The target is a DUF4286 family protein from Tannerellaceae.

Target sequence: MLVFYTTFHLSHRKYEEGLAYLRTVYIPAATRSGQLRSPRLQRVVHEVEGAEGVSLSVQFGVSDEKTLQAWMCDEGAALHQELVARFGHEMAGFSTVLEELDLI

Starting minibinder: MKRKFWFWVWVAERDGGKWKVRYFRVEAEASSLEEAPEKFRRFLEWYIKHGEEVSEEELREELERILNQ

Predicted starting complex, target first:
Amino acid sequence: MLVFYTTFHLSHRKYEEGLAYLRTVYIPAATRSGQLRSPRLQRVVHEVEGAEGVSLSVQFGVSDEKTLQAWMCDEGAALHQELVARFGHEMAGFSTVLEELDLI
Amino acid sequence: MKRKFWFWVWVAERDGGKWKVRYFRVEAEASSLEEAPEKFRRFLEWYIKHGEEVSEEELREELERILNQ
């Protein structure tokens, strides 16, 4: 099982709107096809001193890199474009892929 | 053994008065996943503070600087 991990960094001015958009638009749309599953959303609690933004993390489970790449090249690209079109330079992010390990 | 980690950094870029997403695929050797996310969050904070006037060359330079710390 892989985890698609994305951190969104939002200006304080756009934080509430951005959080609402992630909850009601981005996450539902990202999981609609079933390729990405089990969404999780967190807020980074300890920001850099004097930070003008807030970080939110979103994770999705995905079966393999082929499935993730397909989603990124199609649905993901469209969703990220919509985010940027709405928030401009007041939102940016980074993504990576993690392997979920057993706790045994 | 040294591992390579793949990151996609995405920012807004102006294109004819509209915002268009720009991806930077970044390959990094990280001894700890904890360090990598914090470094990227610092880069994003820098980006938010500098706004629309950041050139692509400045973005790449700052990203490389942070990853090599």

All structures and outcomes here come from computation, and none has been measured.

Round 1. What happens with glutamine in place of the binder's Trp10 and lysine in place of Tyr23?

Prediction: Computed binding goes down, so the starting binder remains the working design. Trp10, on the first strand, lies against target Thr6, Phe8, Val84 and Met91 through Gly93. Glutamine keeps the backbone hydrogen bond to Gly93 but otherwise touches only His80. Lys23, on the second strand, preserves tyrosine's bond to target His80, making lost aromatic packing the likelier cause.

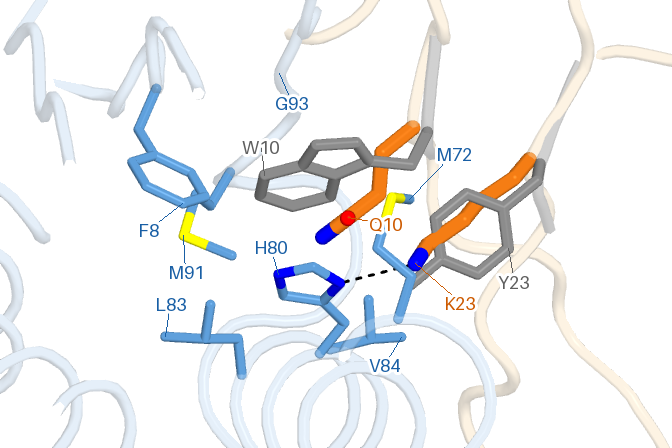
Glutamine in place of Trp10 and lysine in place of Tyr23 (old side chains gray, new orange), with target Phe8, His80 and Met91 in blue. Each close-up shows one of several predicted models, with close polar atoms joined by dashes; only those that persist from model to model count as bonds in the text.

Round 2. How does the binder fare with glutamate in place of Trp19 and leucine in place of Ile48?

Prediction: It is expected to be a weaker binder, and neither mutation stays. On the second strand, Glu19 still meets target Gly88 but loses Val84, His89 and a backbone bond to Gln81. On the first helix, Leu48 trades contact with target Ser11 for a backbone bond to His89. Either change could contribute.

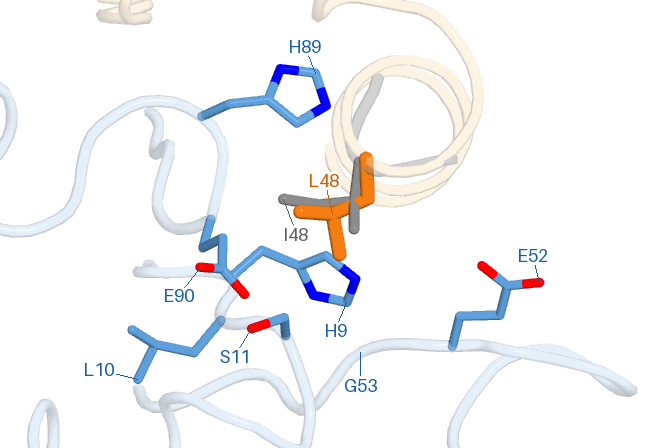
Leucine in place of Ile48, near target His9, Ser11 and Glu90.

Round 3. What follows from lysine in place of the binder's Val11 and proline in place of Glu45?

Prediction: The pair is predicted to be very harmful and is dropped. Val11 only grazed the target, whereas Glu45 hydrogen-bonded to target His9 and the backbone of Glu52 and Gly53. The mutant cannot be placed reliably, so its contacts are unknown. Proline, which lacks a backbone amide hydrogen, may disrupt the first helix.

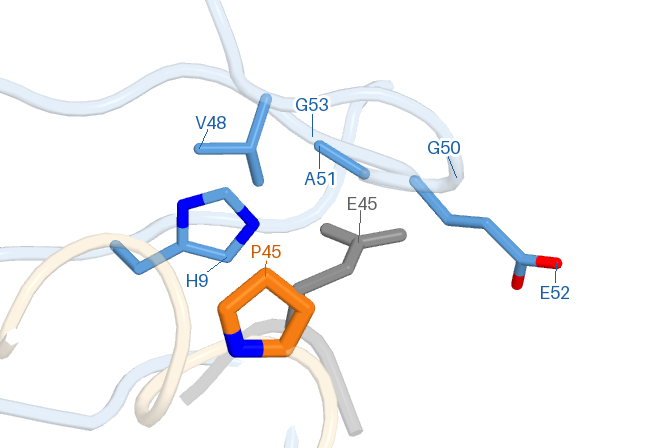
Proline in place of Glu45, with target His9, Glu52 and Gly53.

Round 4. What does leucine in place of the binder's Trp8 do?

Prediction: Computed binding goes up, and Leu8 joins the working design. This first-strand position keeps its backbone bond to target Ser95 but gives up tryptophan's packing along Ser95 through Val97, while binder Trp6 now reaches Val97. The contacts do not readily explain the gain, though a smaller side chain may ease strand pairing.

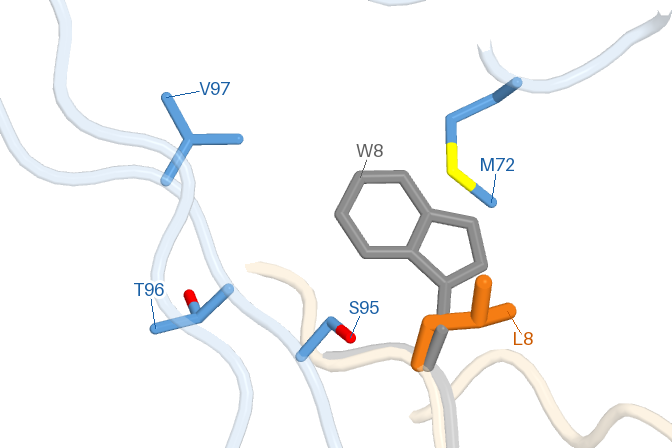
Leucine in place of Trp8, beside target Ser95, Thr96 and Val97.

Round 5. What about methionine in place of the binder's Lys20 and tyrosine in place of Leu44?

Prediction: The modelled interaction gets much weaker, and both are discarded. Leu44, on the first helix, rests against target His9, Ala92 and Gly93. Tyrosine adds hydrogen bonds to the target backbone at His9 through Ser11 and Glu90, and Met20 meets target Gln81. However, binder Trp6 loses its hold on target Thr96 and Val97, suggesting that the bulky ring shifts the strand pairing.

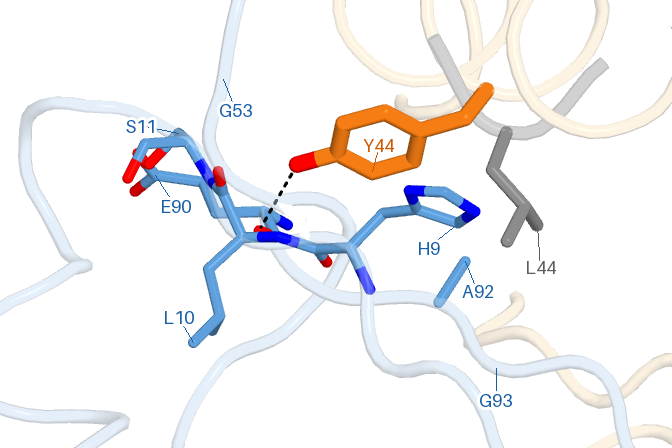
Tyrosine in place of Leu44, among target His9, Leu10 and Ala92.

Round 6. What is the effect of methionine in place of the binder's Ala12?

Prediction: It is predicted to diminish binding sharply, so alanine stays. Ala12, on the first strand, sits against target Val84 and Gly88. No dependable arrangement emerges for the mutant, perhaps because a long side chain has no room there.

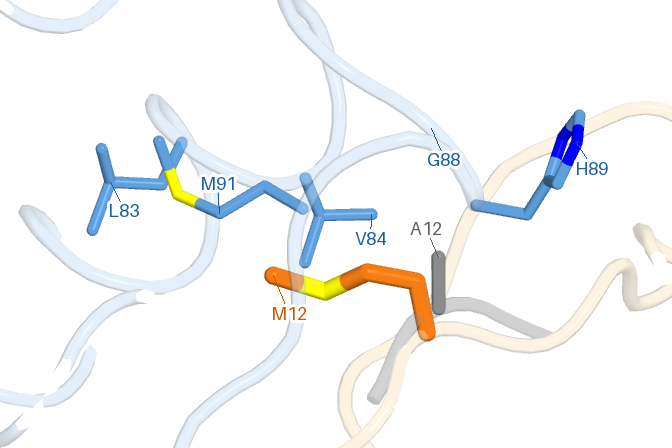
Methionine in place of Ala12, with target Val84 and Gly88.

Round 7. How does the binder respond to phenylalanine in place of Trp10 and aspartate in place of Glu45?

Prediction: The pair is predicted to boost binding and is carried forward. Phe10 retains tryptophan's contacts, including target Thr6 and Phe8, and adds His80 and Met91. The shorter Asp45 preserves the hydrogen bonds to target His9, Glu52 and Gly53. Both may offer a closer fit with similar chemistry, but their effects cannot be separated.

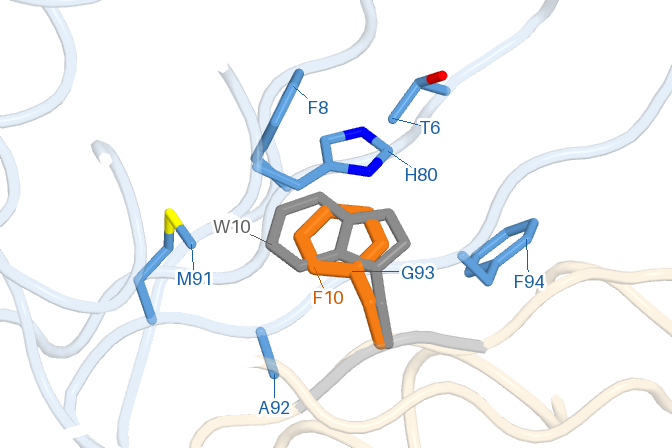
Phenylalanine in place of Trp10, among target Thr6, Phe8 and His80.

Round 8. What happens with serine in place of the binder's Lys20?

Prediction: Computed binding is about the same, and lysine remains. Either residue on this second-strand site only brushes target Gln81 and Val84, so there is probably little to lose.

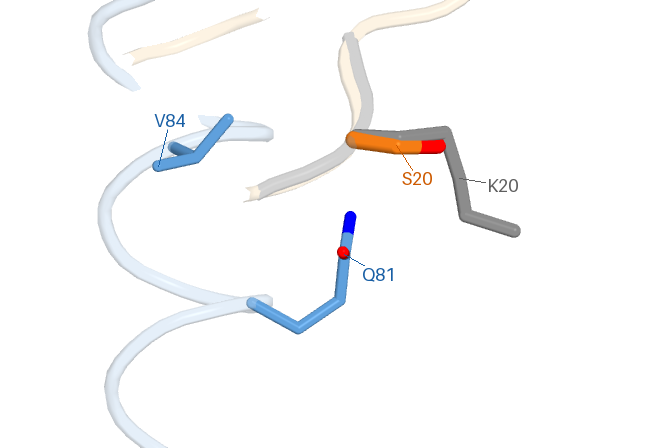
Serine in place of Lys20, near target Gln81 and Val84.

Round 9. What comes of proline in place of the binder's Leu8 and lysine in place of Arg41?

Prediction: Computed binding goes down steeply, and neither is kept. On the first helix, Lys41 forms a salt bridge with target Glu47 but abandons arginine's contacts with Thr7, Val44 and Ser55. Pro8 still bonds to the backbone of target Ser95, yet binder Trp6 loses its bond to Thr96. Strand distortion and lost helix packing could both matter.

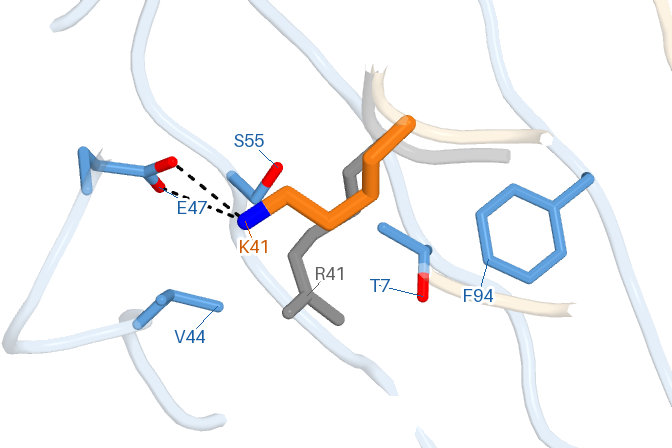
Lysine in place of Arg41, with target Thr7, Val44 and Glu47.

Round 10. What does leucine in place of both Phe40 and Ile48 do for the binder?

Prediction: The modelled interaction gets stronger, and both first-helix mutations enter the working design. Leu40 still leans on target Phe94, which binder Phe10 now also reaches. Leu48 keeps target Ser11 and Glu90, leaves Met91, and gains His9 and Glu52. Better packing at either site could be responsible.

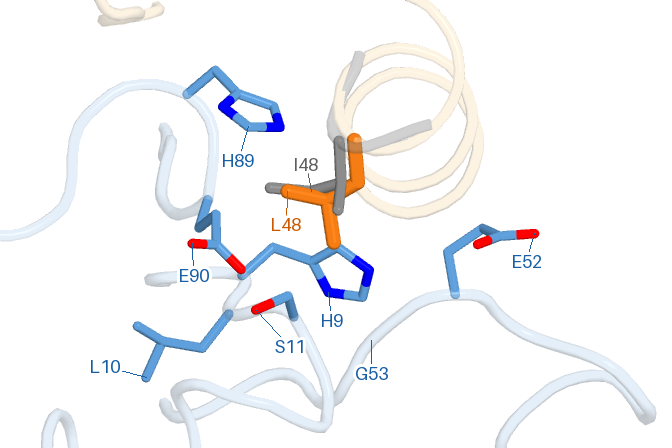
Leucine in place of Ile48, beside target His9, Glu52 and Glu90.

Round 11. What about tyrosine in place of the binder's Trp6 and methionine in place of Pro37?

Prediction: This is expected to be a stronger binder, and it becomes the working design. Tyr6 maintains the backbone bond to target Thr96. On the first helix, Met37 keeps target Phe94 and extends to Tyr5, while binder Arg41 also meets Phe94. Fuller burial of that ring may help, though neither mutation is tested alone.

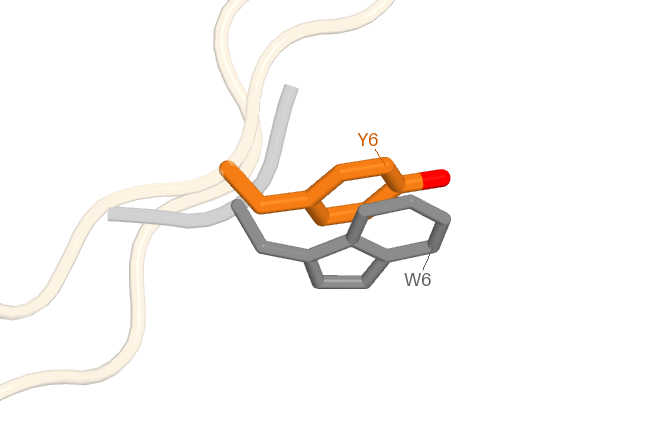
Tyrosine in place of Trp6, with no target residue close enough to draw.

Round 12. How does the binder fare with glutamine in place of both Phe7 and Phe10?

Prediction: The pair is predicted to be harmful and is set aside. Gln7 exchanges packing against target Phe94 and Thr96 for a hydrogen bond to Thr96. Gln10 keeps target His80 and the Gly93 backbone bond but loses Thr6, Phe8, Ala92 and Phe94. As in round 1, a polar amide seems a poor substitute for a ring on this largely nonpolar surface.

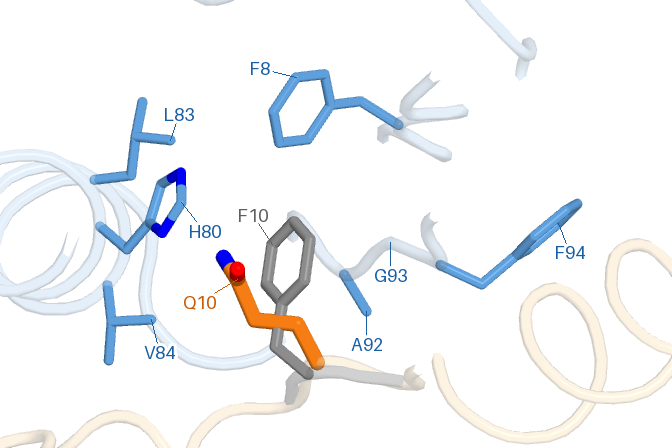
Glutamine in place of Phe10, near target Phe8, His80 and Phe94.

Round 13. What follows from alanine in place of the binder's Glu38 and Glu56?

Prediction: The change is predicted to be harmless, but brings no gain and is not adopted. These positions, on the first and second helices, have no lasting contact with the target before or after.

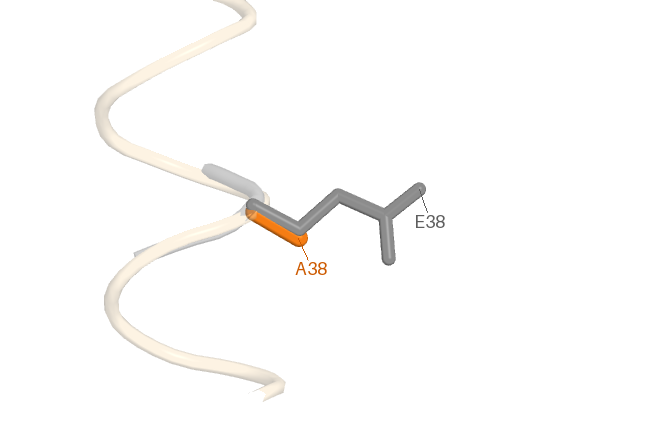
Alanine in place of Glu38, with no target residue near enough to show.

Round 14. What happens with glutamate in place of the binder's Arg14 and lysine in place of Arg22?

Prediction: The modelled interaction is essentially unchanged, and the arginines stay. Neither strand position steadily engages the target in either form, which may be why even a charge reversal is tolerated.

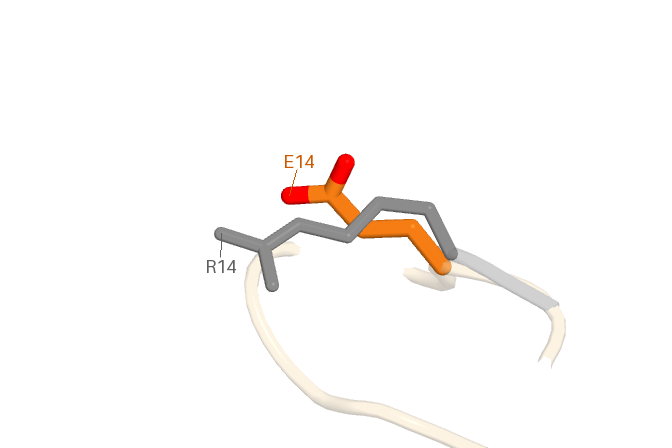
Glutamate in place of Arg14, with no target residue within drawing range.

Round 15. What is the effect of tyrosine in place of the binder's Phe10 and alanine in place of Leu48?

Prediction: Together they are predicted to diminish binding and are left out. Tyr10 hydrogen-bonds to target Ser95 but leaves Thr6, Phe8 and Ala92. Ala48 makes a backbone bond to target His89 while losing leucine's contacts with His9 through Ser11, Glu52 and Glu90. The new bonds apparently fail to repay the lost packing.

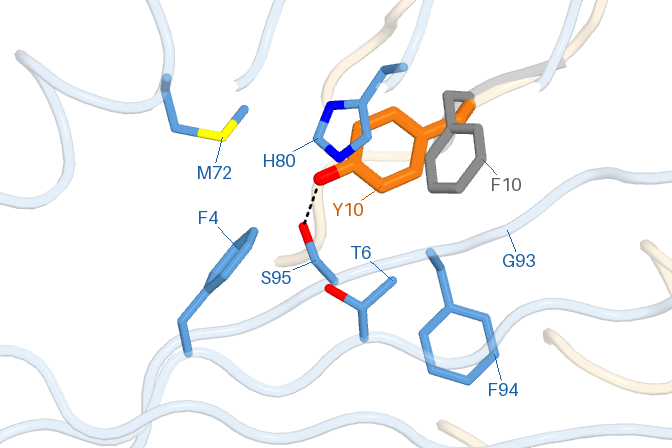
Tyrosine in place of Phe10, with target His80, Phe94 and Ser95.

Round 16. What does isoleucine in place of the binder's Leu48 do?

Prediction: Computed binding holds roughly level, and leucine stays. Isoleucine keeps target Ser11 and Glu90, swapping His9, Leu10 and Glu52 for Met91. This near equivalence points to Leu40 for the gain in round 10 and Glu19 for the loss in round 2, although the surrounding sequences differ.

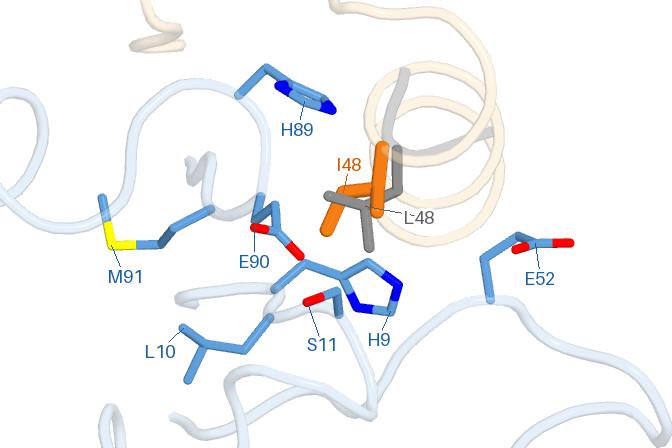
Isoleucine in place of Leu48, near target Ser11, Glu90 and Met91.

The best design overall is that of round 11, carrying Tyr6, Leu8, Phe10, Met37, Leu40, Asp45 and Leu48. It is expected to be a far stronger binder than the start, and its interface is modelled with confidence.

Final sequence: MKRKFYFLVFVAERDGGKWKVRYFRVEAEASSLEEAMEKLRRFLDWYLKHGEEVSEEELREELERILNQ

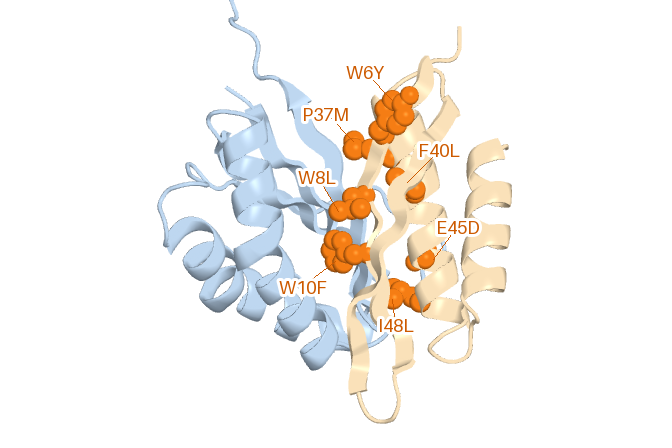
The whole final complex, with the target pale blue, the binder pale orange and side chains that differ from the start as orange spheres.

Against this target, the predictions favor a first strand whose backbone at positions 6, 8 and 10 bonds to target Thr96, Ser95 and Gly93. Leucine suits binder position 8, small alanine suits 12, and phenylalanine suits 7 and 10, the latter reaching target Phe8. On the second strand, Trp19, Val21 and Tyr23 cover the target's surface from His80 to His89.

Along the binder's first helix, they favor nonpolar Met37 and Leu40 with Arg41 around target Phe94, leucine at 44, an acidic residue at 45 bonding to target His9, and leucine or isoleucine at 48. Binder positions 14, 20, 22, 38 and 56 tolerate the changes tried. The predictions discourage bulk at 12 and, on the evidence of paired mutations, proline at 8 or 45, tyrosine at 44, alanine at 48, and more polar replacements for the rings at 7, 10 and 19.